# Editing an antibody Fv against a Sandarakinorhabdus EthD domain-containing protein

The target was an EthD domain-containing protein from Sandarakinorhabdus: MAMAKLVVTYPADPGATFDRDYYVKVHLPLCQQHFGPAGMTGGEALFPLADDSPFLCLGILSFTDPAAIGAAMAVPGVGEVFADIANFTSVQPTATAMA

The starting Fv, with its heavy chain (HC) and light chain (LC) each numbered sequentially, was: VH: EVQLVQSGAEVKKPGESLKISCKGSGYDFTHQIIGWVRQMPGKGLEWMGIIIFSVGRSRYSPSFQGQVTISADKSISTAYLQWSSLKASDTAMYYCARLEFLGMTFVFDIWGQGTMVTVSS VL: DIQMTQSPSTLSASVGDRVTITCRASQSIGSNLAWYQQRPGKAPKLLIYKASNLHSGVPSRFSGSGSGTEFTLTISSLQPDDFATYYCQHSKEFQPSFTFGQGTKVEIK

Backbone model:
């Protein structure tokens, strides 16, 4: 069984904002709600310890296997997950599937 | 069939409050994003804002920030647009529409029939 | 902010005519453009998304093209139901933030 992760990177652009509490308490649960049926097994946030990090946050979404990431992008509520990004950050994230 | 049914036409005076509604049917609205669009008489379409039902959060166009309140009651699949004090310049047709995620962007794929709001002394 | 400008503002046409409507963005928007139809007294209806994709149930006489800053909506053979106002609309990828063009009215000649 090959577990997989979707690593969501939030870059530290000049003047960028990131609401850590919202991300952990609202956005990650929203991801679990929508993506859980497609195979998401958990989510966590990593925040930089240093002021000069190139990232505001790394969001790590865990999945049962690589195919589950693709299935998650096809769930009916995926639009709500993307629409919620503006509620916690001013930046556009990138996402990379990793094993 | 997915439908959005809006509350009826309103005739109001300046300074009065108003709350109009947009009720969805045909699907589970717990995964819905509803937007509001204004059309002034003889004019084009203007996006006002959206509400994301599952988180209960609204986002507004800069032109409408602080001018209206957008809310929802997901237990009855209903979105609302609300004014605390109407002005004559609020006279317009107001549409609600469902946002759908297509081609990595959002579009308005299902529209309510519109609510005409007339504000005159 | 991105501005969307449609041309012409109004056009007159006859049933059977080929009609072309232009939408220009103030800066490049890739293919992130949709087209809507609004018949008199009716709510808008989605026609085209992502510049060129026909929405479900839209007749094949409608087509969209363009990328970057210039986009067109074409009606290959105008029908009586096509006398309406047409709007382009931009939104960014993954963002529910919208800009509509001012509209193009297609009238019977």

All structures and outcomes came from computed predictions, and none was measured.

## HC H31->N + LC Q95->M

What HC H31->N + LC Q95->M produced was weaker predicted binding. HC H31, in CDR-H1, had rested against target H34 and G77, while LC Q95, in CDR-L3, only grazed target Q92. The edited Fv could not be placed reliably, leaving the cause open. The starting design remained the template for further edits.

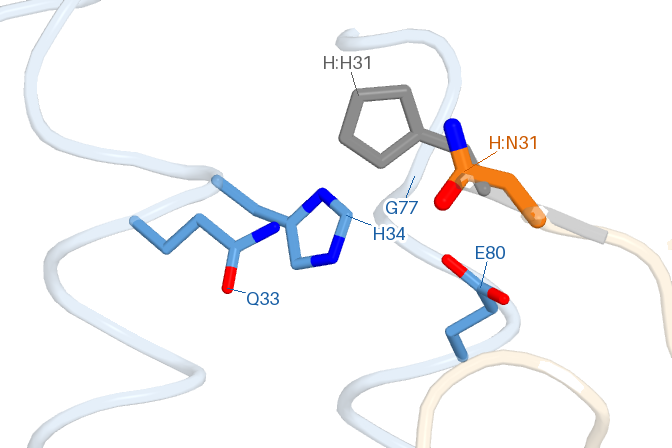
HC H31->N beside target H34 and G77, with the old side chain gray, the new one orange and target residues blue. Only one of the repeated predictions is pictured each time, with dashes for its possible hydrogen bonds; the text goes by what most predictions agree on, which may be fewer bonds.

## LC E93->I + LC F94->Y

The binder with LC E93->I + LC F94->Y was a far stronger predicted hit than the template. In CDR-L3, the glutamate had merely brushed target Q92, whereas isoleucine settled against target F82. Tyrosine kept the old ring's contact with target F82 and also reached I85, Q92 and P93. Fuller burial of this largely nonpolar patch probably helped, though neither edit was tested alone. This design became the template.

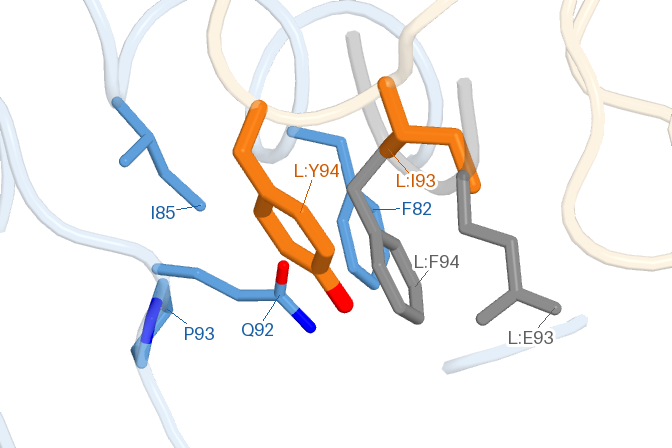
LC E93->I + LC F94->Y near target F82, I85, Q92 and P93, with the old binder laid onto the new pose.

## HC F101->I + LC P96->V

In the mutant HC F101->I + LC P96->V, predicted binding was diminished. The CDR-H3 isoleucine held target G79 and F82 but lost V78, perhaps for lack of reach in this pose. Valine met target A83 as proline had, yet neighbouring LC Q95 let go of target A86 and the T89 backbone. New hydrogen bonds from CDR-H2 evidently did not compensate.

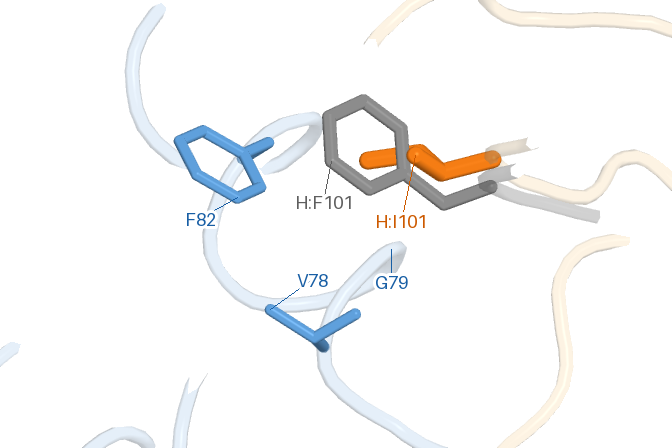
HC F101->I beside target V78, G79 and F82.

## LC I93->P + LC P96->W

As long as LC I93->P + LC P96->W was included, the binder was predicted to fall far short of the template. The old residues had touched target F82 and A83, respectively, and no dependable complex emerged without them. A new proline may have distorted CDR-L3, or tryptophan may have been too bulky against the target helix.

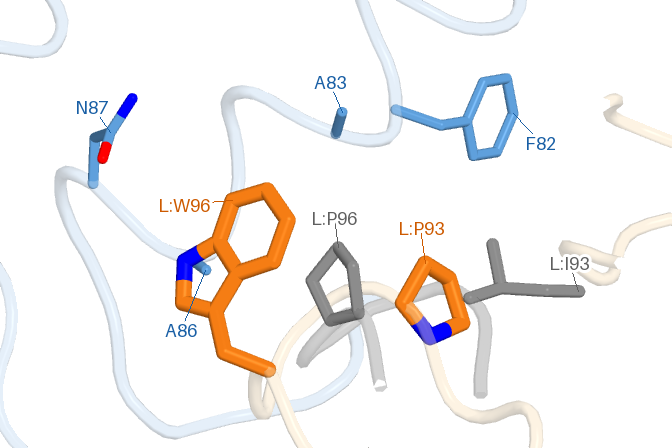
LC I93->P + LC P96->W near target F82, A83, A86 and N87.

## HC V55->E + LC Y94->L

What HC V55->E + LC Y94->L produced was much weaker modelled binding, with the Fv's position uncertain. HC V55, in CDR-H2, had lain against target V26 and L30, an unfavourable setting for a carboxylate. Leucine also lacked the ring that had spanned target F82, I85, Q92 and P93. Either change could have been responsible.

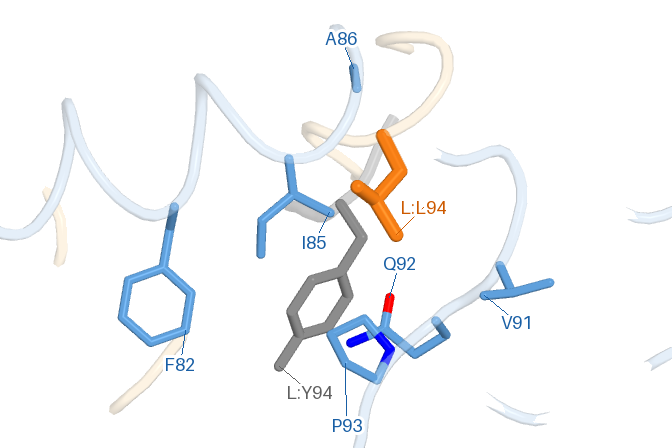
LC Y94->L among target F82, I85, Q92 and P93.

## HC R59->N + HC F101->I

The binder with HC R59->N + HC F101->I was a far weaker predicted hit than the template. The CDR-H2 arginine had only skimmed target A86, and asparagine made a hydrogen bond to target N87. Isoleucine this time retained target V78, G79 and F82. HC F53 lost its backbone hydrogen bond to target E80, but the contacts at the edited sites did not explain the drop.

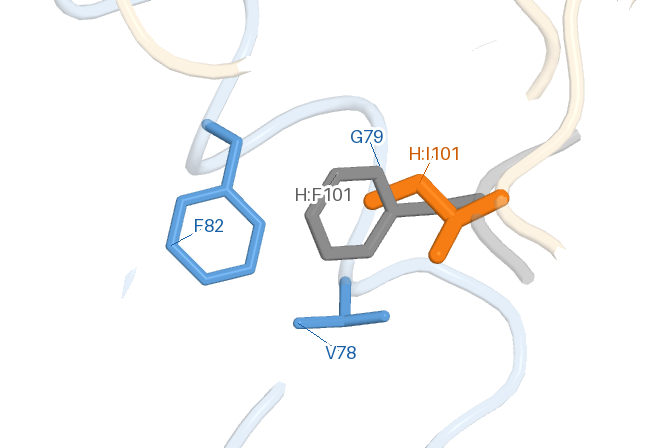
HC F101->I with target V78, G79 and F82.

## HC R59->S + LC Y94->S

In the mutant HC R59->S + LC Y94->S, computed binding was sharply diminished, and no trustworthy binding mode was found. Serine was probably too small to replace tyrosine across target F82, I85, Q92 and P93. Losing the arginine may also have mattered, despite its faint contact with target A86.

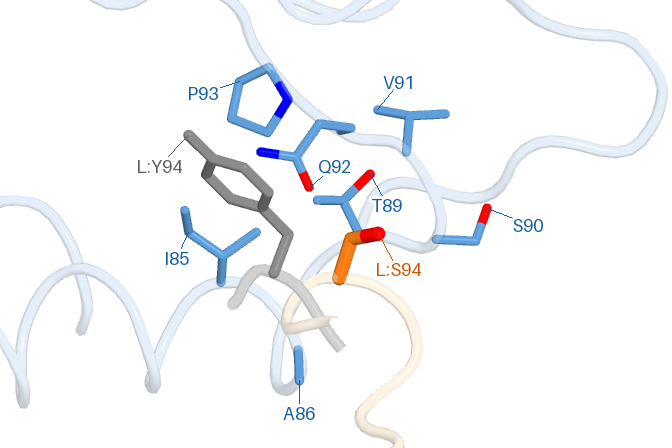
LC Y94->S near target I85, A86, Q92 and P93.

## HC I52->P + HC V55->S

With HC I52->P + HC V55->S included, the binder was expected to underperform the template badly. Isoleucine had leaned on target E80 and A83, and valine on target V26 and L30; neither replacement held a lasting contact. The backbone hydrogen bonds from HC F53 and HC S54 to target E80 also disappeared, suggesting that CDR-H2 had shifted or changed shape.

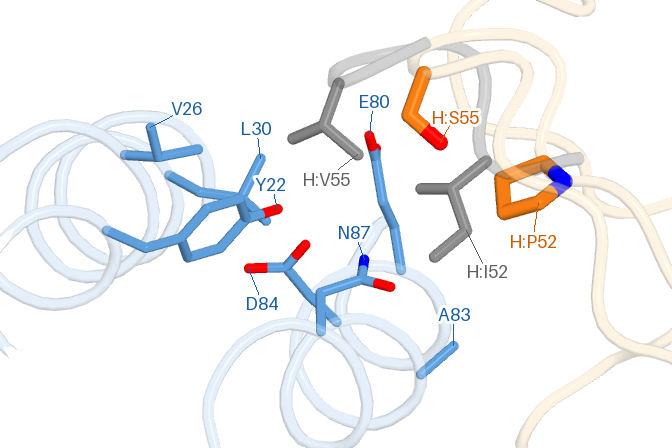
HC I52->P + HC V55->S facing target V26, L30, E80 and A83.

## HC H31->L + HC F53->M

What HC H31->L + HC F53->M produced was weaker predicted binding. In the template, histidine met target H34, P76 and G77, whereas leucine kept only H34. Methionine preserved the hydrogen bond to target E80, as a backbone interaction allows, but nearby HC V55 lost target V26. Thinner packing from both loops was a plausible cause.

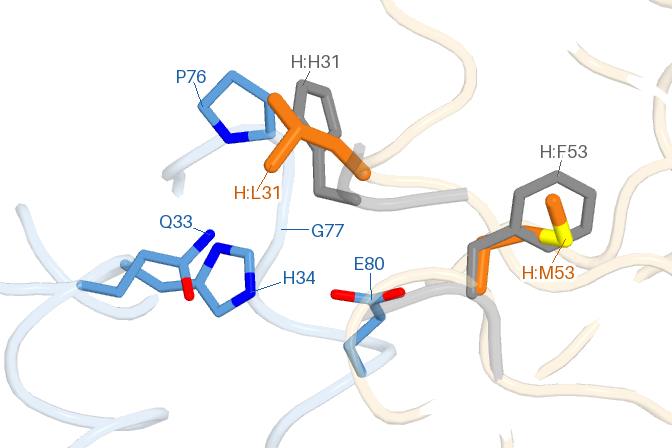
HC H31->L + HC F53->M near target H34, P76, G77 and E80.

## HC F106->L + LC Y94->Q

The binder with HC F106->L + LC Y94->Q was a much weaker computed hit than the template. The CDR-H3 phenylalanine had covered target G79, F82 and A83, but leucine reached only A83. Glutamine retained target I85 and Q92 while losing F82 and P93. HC M104 also came away from target F82, so uncovering that ring was probably costly.

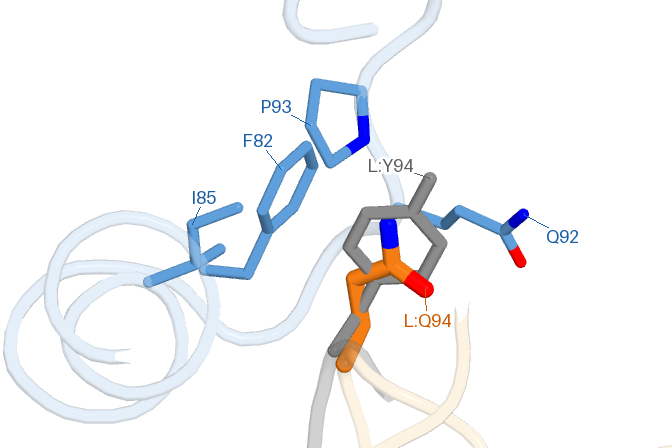
LC Y94->Q beside target F82, I85, Q92 and P93.

## HC Q32->H + HC F101->L

In the mutant HC Q32->H + HC F101->L, predicted binding was enhanced. The CDR-H1 glutamine had hardly reached target E80, whereas histidine lay against target G77. Leucine kept phenylalanine's contacts with target V78, G79 and F82. Hydrogen bonds appeared from HC E100 to the target G77 backbone and from HC S54 to target Q33, although HC H31 lost target H34 and HC F106 lost target F82 and A83. A closer fit around target G77 may have outweighed those losses. The edits' shares could not be separated, and both passed into the new template.

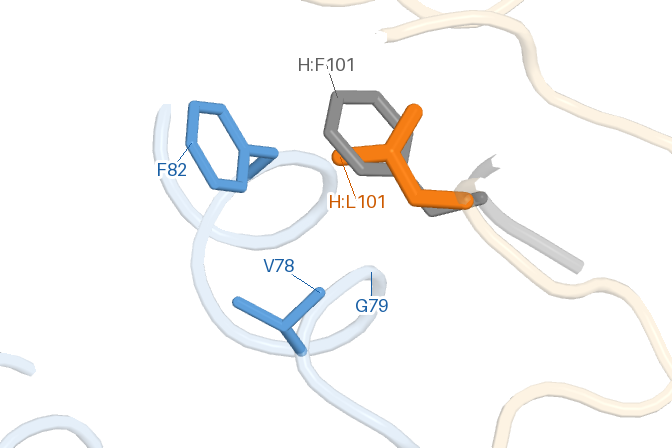
HC F101->L beside target V78, G79 and F82.

## HC R59->Y + HC E100->D

As long as it carried HC R59->Y + HC E100->D, the binder was predicted to trail far behind the template, with no convincing docking. Aspartate, a methylene shorter than glutamate, may have missed the hydrogen bond to the target G77 backbone. A rigid tyrosine might also have fitted poorly where arginine had brushed target A86.

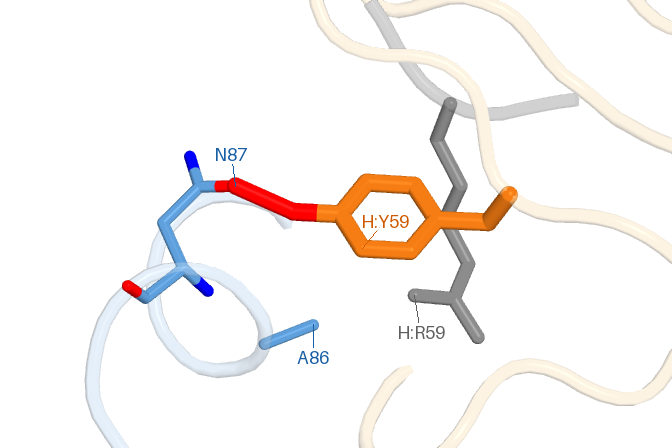
HC R59->Y near target A86 and N87.

## HC T30->K + LC I93->V

What HC T30->K + LC I93->V produced was essentially unaltered predicted binding. In CDR-H1, lysine grazed target E80 just as threonine had. Valine maintained the contact with target F82, suggesting that a slightly smaller hydrophobic side chain sufficed there. Neither edit was carried forward.

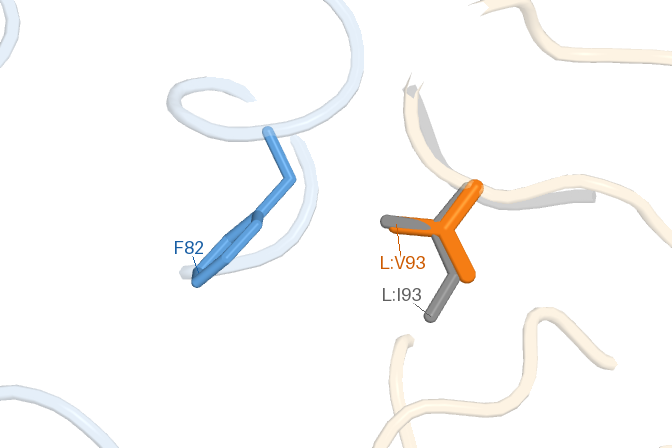
LC I93->V beside target F82.

## HC I33->K + HC R57->K

The binder with HC I33->K + HC R57->K was a far weaker modelled hit than the template, and its placement was unreliable. HC I33 had sat against target G79 and E80, where burying a lysine could be costly despite the nearby acid. In CDR-H2, lysine kept the charge of HC R57 but lacked its flat guanidinium group, which may have suited target Y22 and N87.

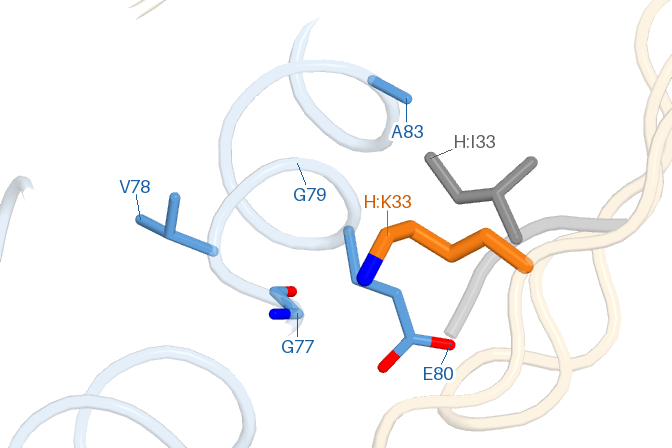
HC I33->K near target G79, E80 and A83, with the variant laid onto the template's pose.

## HC E100->I + LC Y94->K

In the mutant HC E100->I + LC Y94->K, predicted binding was greatly diminished. Isoleucine gave up the hydrogen bond to target G77 without finding another stable contact, and HC H32 left G77 too. Lysine retained target F82, I85 and P93, even bonding to the P93 backbone, but lost Q92. Loosening around target G77, or a charge on the nonpolar patch, could have explained the drop.

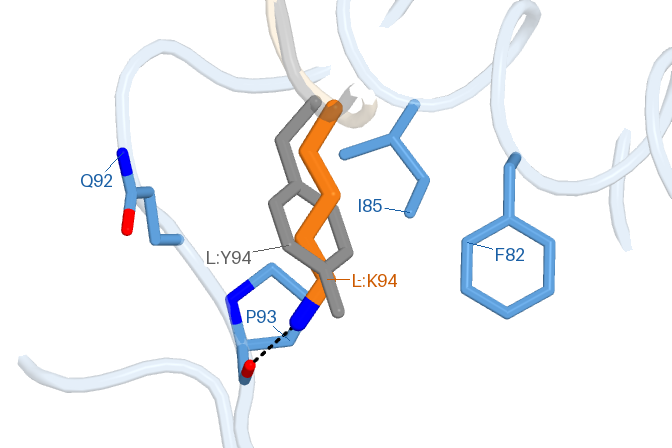
LC Y94->K among target F82, I85, Q92 and P93.

## LC I93->S + LC Q95->S

With LC I93->S + LC Q95->S included, the binder was expected to underperform the template by a wide margin. The serines scarcely reached target F82 and A86, and glutamine's hydrogen bond to the target T89 backbone was gone. HC contacts rearranged, with gains and losses, but apparently could not make up for the shortened CDR-L3 side chains.

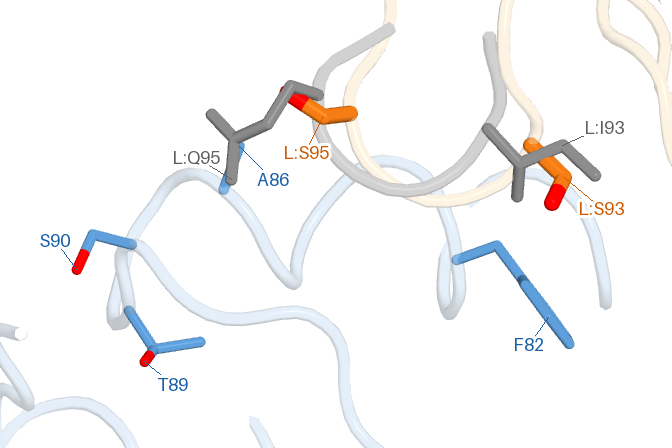
LC I93->S + LC Q95->S near target F82, A86, T89 and S90.

## HC Y27->H + HC I52->V

What HC Y27->H + HC I52->V produced was far weaker computed binding. Histidine lost the CDR-H1 tyrosine's slight contact with target P76. Valine kept target E80 but no longer reached A83 or D84, and the contacts of HC H32 and HC E100 with target G77 vanished. Isoleucine's extra carbon may have helped seat the Fv, though the accompanying edit could not be excluded.

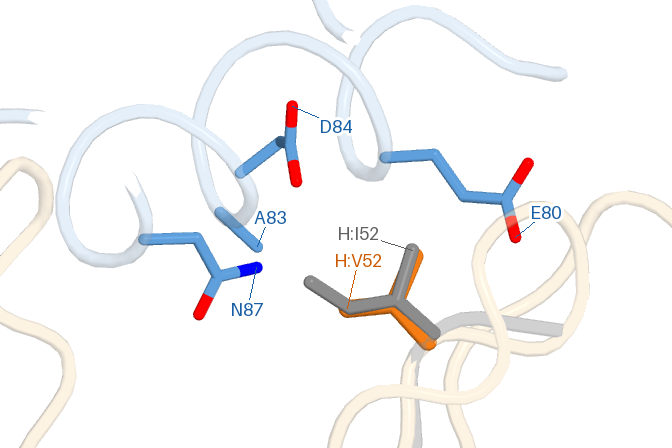
HC I52->V beside target E80, A83, D84 and N87.

## HC L101->I + HC F106->L

The binder with HC L101->I + HC F106->L was a much weaker predicted hit than the template. Isoleucine still met target V78, G79 and F82, while HC position 106 exchanged target G79 for A83. HC H32 and HC E100 both released target G77, and LC Q95 lost target A86. Altered branching or the missing ring may have repositioned CDR-H3, at a cost that new contacts elsewhere did not repay.

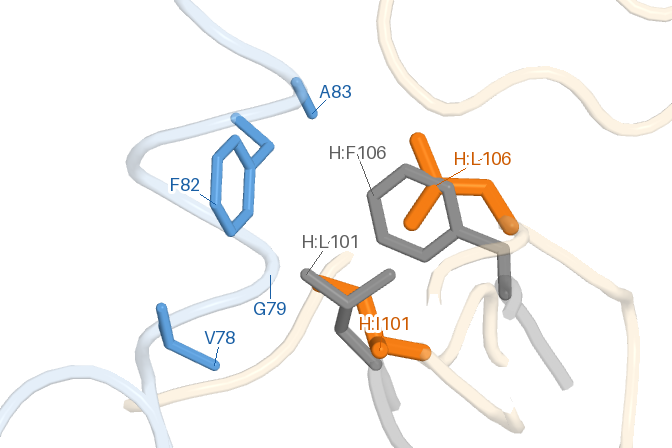
HC L101->I + HC F106->L near target V78, G79, F82 and A83.

## The design with HC Q32->H + HC F101->L + LC E93->I + LC F94->Y

The best design overall carried these four edits, had a confidently modelled interface and was predicted to bind far better than the start: VH: EVQLVQSGAEVKKPGESLKISCKGSGYDFTHHIIGWVRQMPGKGLEWMGIIIFSVGRSRYSPSFQGQVTISADKSISTAYLQWSSLKASDTAMYYCARLELLGMTFVFDIWGQGTMVTVSS VL: DIQMTQSPSTLSASVGDRVTITCRASQSIGSNLAWYQQRPGKAPKLLIYKASNLHSGVPSRFSGSGSGTEFTLTISSLQPDDFATYYCQHSKIYQPSFTFGQGTKVEIK

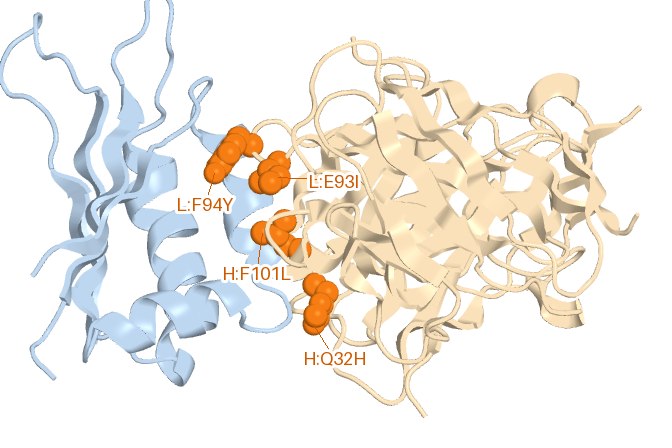
The final complex, target pale blue and binder pale orange, with the side chains from HC Q32->H + HC F101->L + LC E93->I + LC F94->Y as orange spheres.

## What the predictions favoured

The predictions favoured nonpolar cover for the target helix around F82. That meant isoleucine or valine at LC 93, tyrosine at LC 94 extending to target I85, Q92 and P93, and leucine at HC 101, supported by HC M104 and HC F106. HC I33, HC I52 and LC P96 lined the same helix, while HC V55 covered target V26 and L30, and HC R57 met target Y22 and N87.

The favoured polar contacts seemed to depend on reach and loop shape. HC E100 bonded to the target G77 backbone with HC H32 alongside, the CDR-H2 backbone and HC S54 held target E80, and LC Q95 reached the target T89 backbone.

Because edits came in pairs, warnings about single positions remained inferences. The predictions argued against small polar residues at LC 93 to 95, losing the ring at LC 94 or HC 106, new prolines in the contact loops, and charge at HC 33 or HC 55. Designs that replaced HC H31 or HC R59 also fared poorly. Even conservative edits called for caution: valine at HC 52, aspartate at HC 100 and isoleucine at HC 101 appeared only in designs with weaker predicted binding.